# Swapping side chains on a minibinder for a Sordariomycetes protein

The target is a transcription factor domain-containing protein from Sordariomycetes.

Target sequence: MAEYQLLAMPSFLALLDAQYAASAAGPAGQPARWGLVNAVLATALRSKIAPGAEAELSVVANAFYRNAISVIQELILQQPSLLSIQALLAMAIFAKDIPDTQAYYMLSTNASRQVESFDISSSTTDPVDFQRYKQVYQIAYMFSADATQRLKNRPMGNNEGGSGGHGV

Starting binder: SSDDEEEELLKRLRELLREAEDIQERITKLVARMRRNGATPESARELAELIRDLNEVKRKIARVIIKLND

Predicted starting complex, target first:
């Protein structure tokens, strides 16, 4: 799965189960988990859609993405966490593949800013956590550089960015 | 074969999506009825059951999506 560098599958499955186990299925109190789970599901579903024959599943994948981006304001305004950075990067993966170059740029650069301000050494002493942080840092840096380059390569004069979808 | 497994999982996913849509419609209709007629202990319990059922279907949807990517 494309997200395995962001988060190990067992860790993701635990977050997924937690998201759907309670009586509340929304983002309340857990915006980073909500954002990450929905963004990963959006990308995972889209990767299995055959061209042309799966238009209704494309609508569903886009709905997962809309769920994920609905918490961006909360993620930007709260104190950074590894989970919030992972959520922003998972959203950036989907935006890159649409493509939505403006969204990809904004998600990637905000993730990079959070990584730079996040102090992993105050959060943990576990070597596994440090290795995961290093991987996430490298992805945020790579995405930010790639997204910046894609904006420079856009034709002069026109913004061709897309707009909204539909709810799940 | 792995193609057969994927097709079965996609069929299962479509069935679950239809089930989720049906439950959502029942929730929408129940909420509209409660707004018109007022909530009762019975309608509140029915709403709680429908929400619980919807969350379980959503969990199954998520698990099928992940299994498609195994």
């Amino acid at each position: 799965m494309a997200e395995y560098q962001l988060l190990a599958m067992p860790s993701f499955l635990a977050l997924l189960d937690a998201q759907y186990a309670a009586s509340a299925a929304g983002p309340a109190g857990q915006p980073a988990r909500w954002g990450l789970v929905n963004a990963v599901l959006a990308t995972a579903l889209r990767s299995k859609i055959a061209p042309g024959a799966e238009a209704e599943l494309s609508v569903v994948a886009n709905a997962f993405y809309r769920n994920a981006i609905s918490v961006i304001q909360e993620l930007i305004l709260q104190q950074p966490s590894l989970l919030s950075i992972q959520a922003l990067l998972a959203m950036a993966i989907f935006a890159k593949d649409i493509p939505d170059t403006q969204a990809y740029y904004m998600l990637s650069t905000n993730a990079s800013r959070q990584v730079e301000s996040f102090d992993i050494s105050s959060s943990t002493t576990d070597p596994v956590d440090f290795q995961r942080y290093k991987q996430v840092y490298q992805i945020a840096y790579m995405f930010s550089a790639d997204a910046t380059q894609r904006l420079k390569n856009r034709p002069m004069g026109n913004n061709e960015g897309g707009s909204g979808g539909h709810g799940v | 074969s792995s193609d057969d497994e994927e097709e079965e999982l996609l069929k299962r996913l479509r069935e679950l999506l239809r089930e989720a849509e049906d439950i959502q419609e029942r929730i929408t209709k129940l909420v509209a009825r409660m707004r018109r007629n007022g909530a009762t202990p019975e309608s509140a319990r029915e709403l709680a059951e429908l929400i619980r059922d919807l969350n379980e279907v959503k969990r199954k949807i998520a698990r099928v999506i992940i299994k498609l990517n195994d």

Every structure and change in binding described here is a computed prediction, with nothing measured.

## Asn69 to Gln

If the binder's Asn69 became Gln, would binding suffer? Yes, it is predicted to weaken. Asn69, near the end of the second helix, hydrogen-bonds to the target's Ser47 and the backbone of its Ala44. Gln still rests against Ala44 but loses both bonds, probably because its extra carbon carries the amide too far. The starting design remains the current lead.

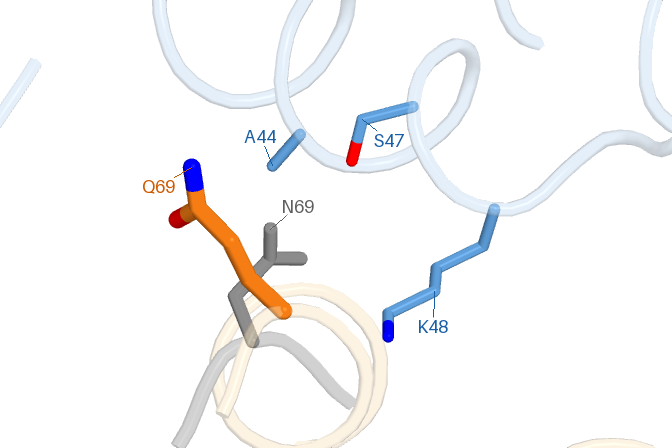
Asn69 to Gln beside target Ala44, Ser47 and Lys48, with the old side chain gray, the new one orange and target residues blue. Throughout, dashed lines are the polar contacts of just the one model drawn; the discussion ignores those that don't recur across predictions.

## Ile51 to Tyr

Does Ile51 to Tyr make a stronger binder, a weaker one or neither? Neither, by prediction. Ile51, on the second helix, only grazes the target's Ser23, and Tyr finds no lasting partner. The swap is not kept.

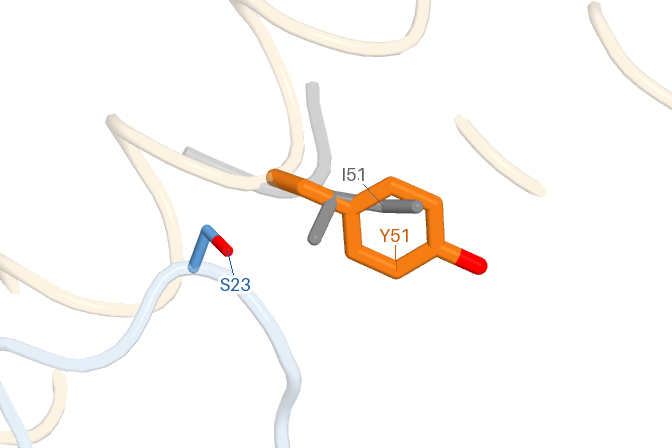
Ile51 to Tyr near target Ser23.

## Lys58 to Met, Ile65 to Tyr and Leu68 to Gln

How would you characterise these three second-helix swaps together? Very unfavourable: predicted binding falls sharply, and the binder has no reliable placement. In the current lead, Lys58 lies against the target's Tyr20, Leu68's backbone bonds to its Lys48, and Ile65 nestles among its Leu41, Ala44, Leu45 and Phe64. Tyr may be too bulky for that hydrophobic patch, but this step cannot apportion blame. All three are dropped.

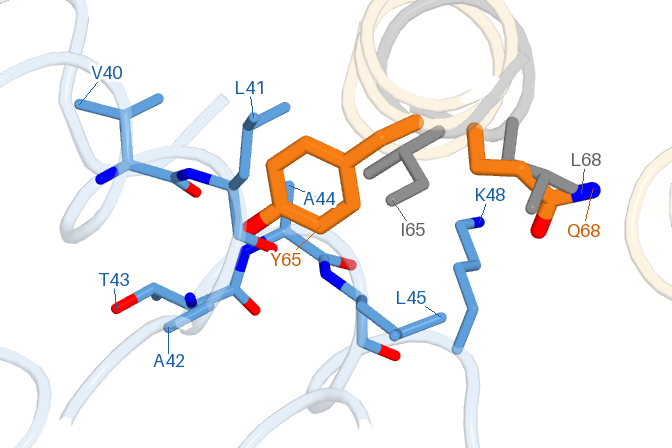
Ile65 to Tyr and Leu68 to Gln, laid onto the earlier design's pose near target Leu41, Ala44, Leu45 and Lys48.

## Arg14 to Tyr, Asn55 to Ala and Ala62 to Gly

What is the predicted effect of this trio? Positive. On the first helix, Arg14's salt bridge to the target's Glu54 becomes a hydrogen bond from Tyr, which also lies against the target's Glu56 and Leu57.

On the second helix, Ala55 gives up Asn's bond to the backbone of target Ala22. Ala62 sat against target Leu16, Tyr20 and Leu41, whereas Gly merely brushes the leucines. Nearby, the binder's Lys58 reaches target Ala24, and its Arg59 gains a salt bridge to target Asp17. The ring may add useful surface while Gly lets the helix settle, though neither is tested alone. This becomes the current lead.

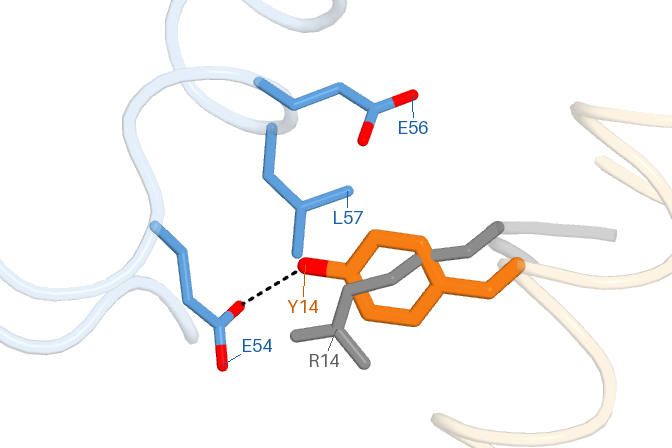
Arg14 to Tyr beside target Glu54, Glu56 and Leu57.

## Gly62 to Lys

Could Gly62 to Lys cost the binder some of its grip? Yes, the modelled grip loosens greatly, leaving no dependable pose. Gly62 faces the target's Leu16 and Leu41, where a long, charged side chain probably finds neither room nor a partner. Gly stays.

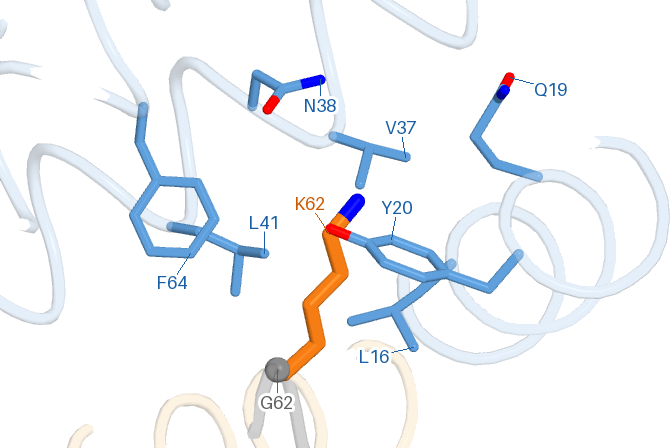
Gly62 to Lys, laid onto the earlier design's pose among target Leu16, Tyr20, Leu41 and Phe64.

## Ala55 to Asn

If Ala55 went back to Asn, would binding suffer? No, it is expected to hold steady. Ala skims the target's Tyr20 and Ala24, while Asn hydrogen-bonds to the backbone of Ala24, and the binder's Asn69 gains contact with target Lys48. Since this reversal matters so little, the earlier gain probably came from Tyr14, Gly62 or both. Ala is retained.

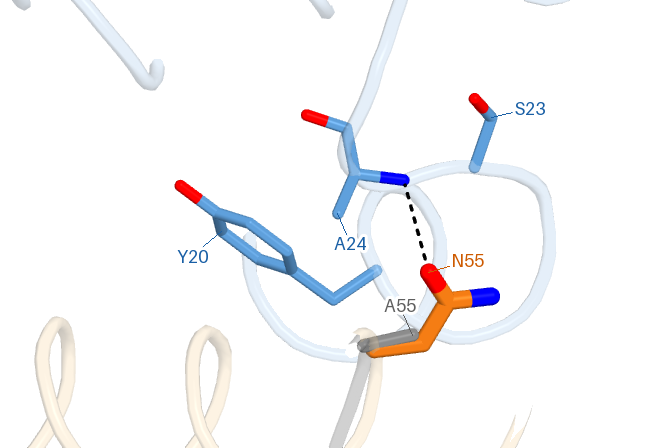
Ala55 to Asn near target Tyr20, Ser23 and Ala24.

## Leu10 to Phe

Where does Leu10 to Phe belong: stronger, weaker or unchanged? Among the stronger binders, by prediction. Leu10, on the first helix, hardly reaches the target's Leu57, while Phe presses against both Leu57 and Lys48. The binder's Asn69 also meets Lys48, although its Tyr14 loses the hydrogen bond to target Glu54. The larger ring plausibly fills a gap, covering enough nonpolar surface to outweigh that loss. Phe10 joins the current lead.

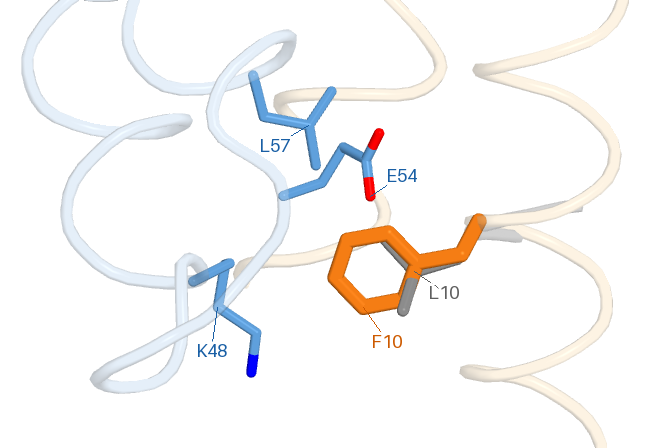
Leu10 to Phe beside target Lys48, Glu54 and Leu57.

## Leu68 to Gln

How does Leu68 to Gln fare on its own? Very unfavourably: computed binding drops steeply. Both residues lie against the target's Lys48 and bond to it through their backbone, so the local contacts do not explain the fall.

Elsewhere, the binder's Arg18 loses a salt bridge to target Glu56 and its Ile66 leaves target Leu13, while its Lys58 gains a bond to the backbone of target Ala24. Perhaps a polar side chain here unsettles how the helices sit. Leu stays.

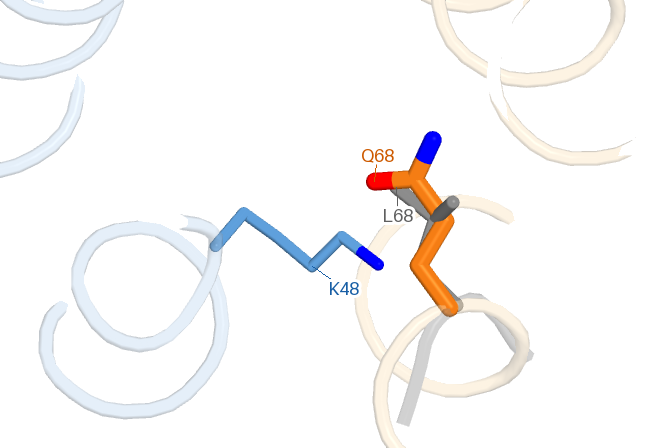
Leu68 to Gln beside target Lys48.

## Lys58 to Met

What verdict sums up the predicted effect of Lys58 to Met? Negative. Met keeps Lys's contacts with the target's Tyr20 and Ala24 and adds Phe64, so the contacts offer no clear reason. Touching more of the target does not guarantee improvement, and the swap is discarded.

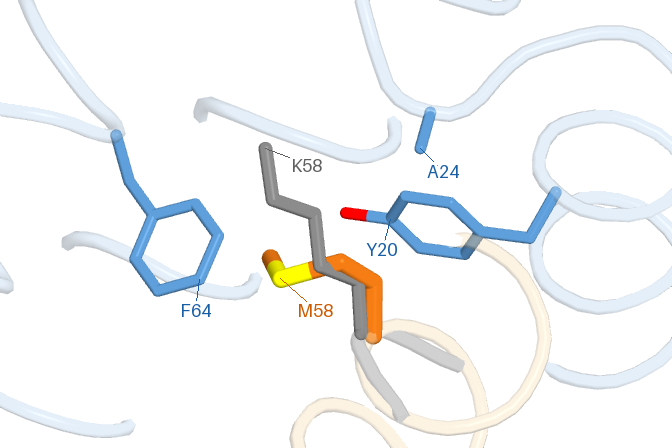
Lys58 to Met among target Tyr20, Ala24 and Phe64.

## Asp22 to Ser, Leu30 to Val and Val57 to Thr

Could these swaps, two on the first helix and one on the second, loosen the binder's hold? No, the predicted hold stays about as before. None of these positions keeps contact with the target, before or after, which probably explains the indifference. The current lead is unchanged.

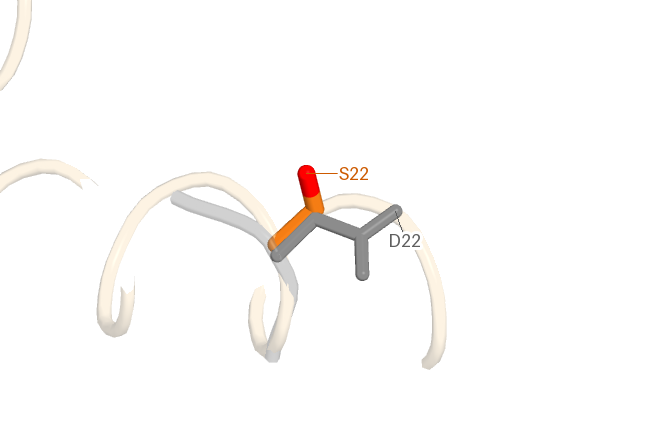
Asp22 to Ser, with no target residue close enough to draw.

## Arg18 to Ile

Would binding suffer if Arg18 became Ile? Yes, heavily, according to the prediction. Arg18, on the first helix, forms a salt bridge with the target's Glu56, whereas the short, uncharged Ile makes no lasting contact. The binder's Glu21 no longer sits near the like-charged Glu56, and its Lys58 gains a bond to the backbone of target Ala24, but neither compensates. The charge pair appears important, and Arg stays.

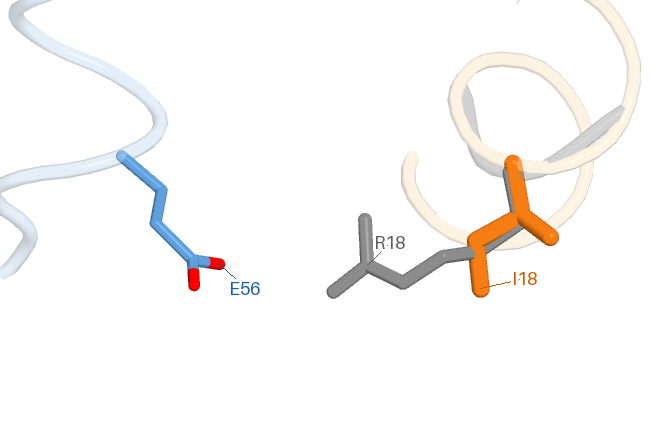
Arg18 to Ile near target Glu56.

## Phe10 to Met, Leu13 to Val and Gly62 to Ile

Is this combination stronger, weaker or much the same? Far weaker in the prediction, with no trustworthy pose. It removes the ring that meets the target's Lys48 and Leu57, shortens a residue that grazes its Leu45 and Leu57, and adds bulk facing its Leu16 and Leu41. Crowding at binder position 62 would echo the Lys result, but any of the three could contribute. None is kept.

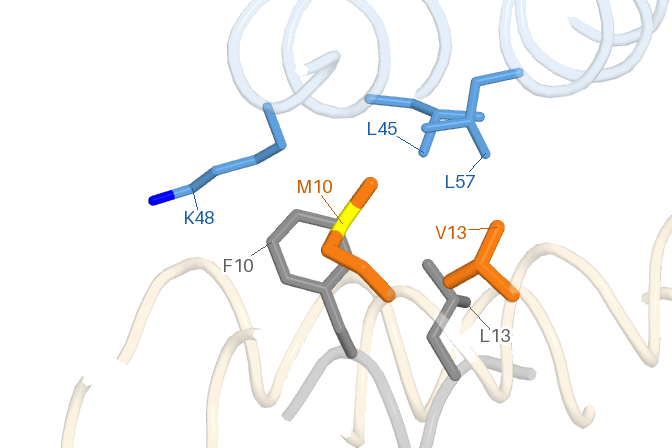
Phe10 to Met and Leu13 to Val near target Leu45, Lys48 and Leu57.

## Lys58 to Tyr, Ile66 to Met and Leu68 to Met

How would you describe the effect of these second-helix swaps? Neutral: predicted binding is essentially unaltered. Tyr58 adds target Phe64 to the contacts Lys made. Met66 keeps Ile's hold on target Met9, Phe12, Leu13 and Leu41 and adds Val40. Met68 preserves both interactions with target Lys48, and the binder's Tyr14 regains its bond to target Glu54.

Positions 66 and 68 seem to accept another nonpolar side chain, and 58 may not require a charge, although gains and losses could be cancelling. The current lead stands.

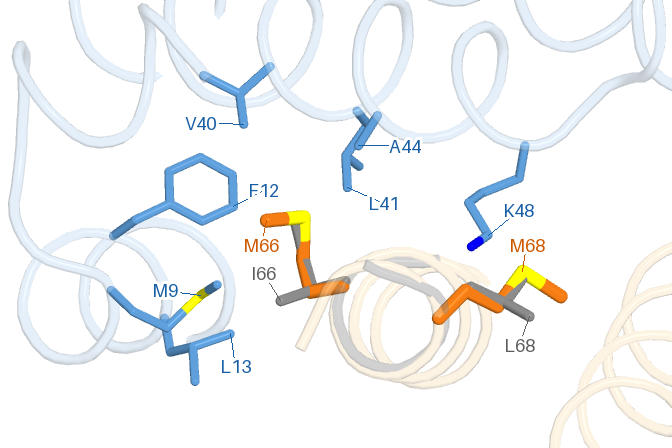
Ile66 to Met and Leu68 to Met beside target Met9, Phe12, Leu13, Val40, Leu41 and Lys48.

## Tyr14 to Phe, Leu17 to Asp and Arg63 to Ala

In brief, what do these do to modelled binding? The effect is strongly negative, and no convincing pose remains. Phe14 drops the hydroxyl from a ring lying against target Glu54, Glu56 and Leu57. Asp17 puts a charge where Leu met target Val60. Ala63 removes the side chain that touched target Leu13 and paired with target Asp17. The last two seem chemically harsher, but their shares cannot be separated. All are dropped.

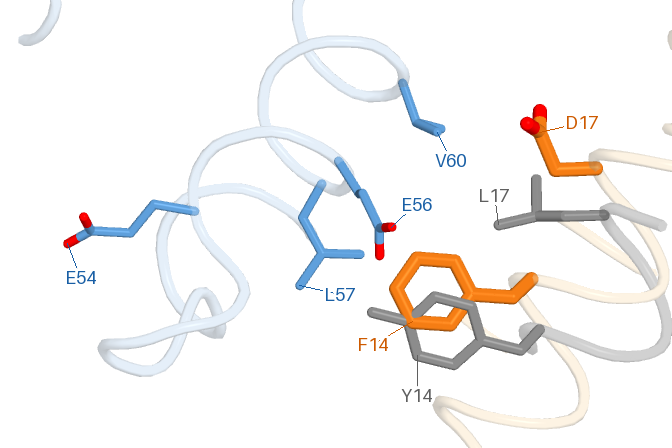
Tyr14 to Phe and Leu17 to Asp near target Glu54, Glu56, Leu57 and Val60.

## Phe10 to Leu, Leu17 to Ala and Asn69 to Ser

Might these three cost the binder its grip? Yes, much of the predicted grip goes, and its position becomes uncertain. Leu10 undoes an earlier gain, Ala17 offers less to the target's Val60, and Ser69 may be too short for Asn's bonds to the target's Ala44 and Ser47. The losses may add up, and none of the swaps is kept.

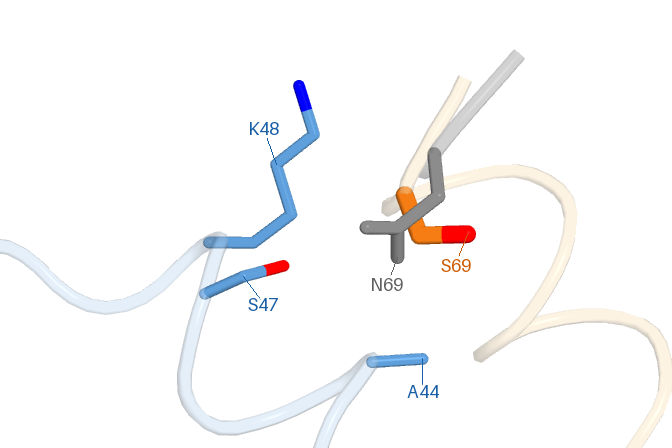
Asn69 to Ser near target Ala44, Ser47 and Lys48.

## Glu8 to Ala

If Glu8 became Ala, would binding suffer? No, it is computed to stay about level. Neither side chain at this first-helix position engages the target steadily, so Glu remains.

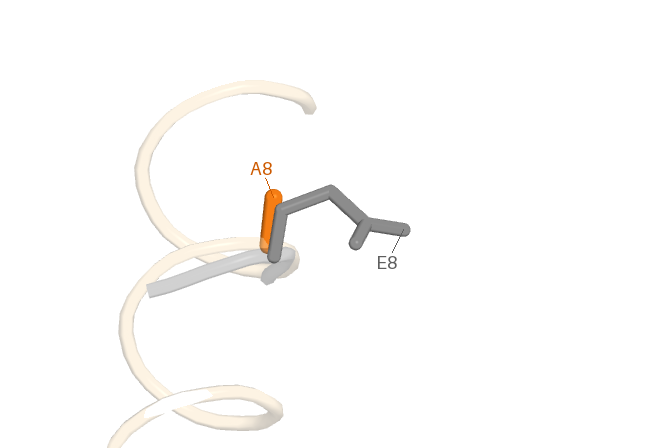
Glu8 to Ala, with no target residue close enough to draw.

## What this target wants

The best design carries Leu10 to Phe, Arg14 to Tyr, Asn55 to Ala and Ala62 to Gly. It is predicted to bind better than the start, with a confidently modelled interface.

Final binder: SSDDEEEELFKRLYELLREAEDIQERITKLVARMRRNGATPESARELAELIRDLAEVKRKIGRVIIKLND

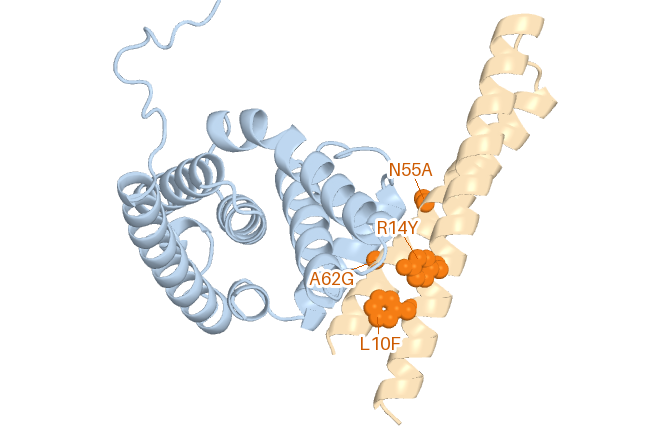
The final complex, with the target pale blue, the binder pale orange and side chains that differ from the start as orange spheres.

On the binder's first helix, the predictions favour aromatic rings at 10 and 14 around target Leu57, Leu17 against target Val60, and Arg18 paired with target Glu56. The binder's Glu6 also pairs with target Lys48.

On the second helix, they favour keeping Lys58 against target Tyr20, a tiny residue at 62, and nonpolar side chains at 65, 66 and 68 along the target's hydrophobic patch and Lys48. Arg59 and Arg63 supply positive charge for target Asp17, and Asn69 has the reach to bond with target Ala44 and Ser47.

They argue against bulk at binder position 62, Ile at 18, Met alone at 58, and Gln at 68 or 69. The swaps tried at 8, 22, 30, 51, 55 and 57, which touch the target lightly or not at all, make little predicted difference.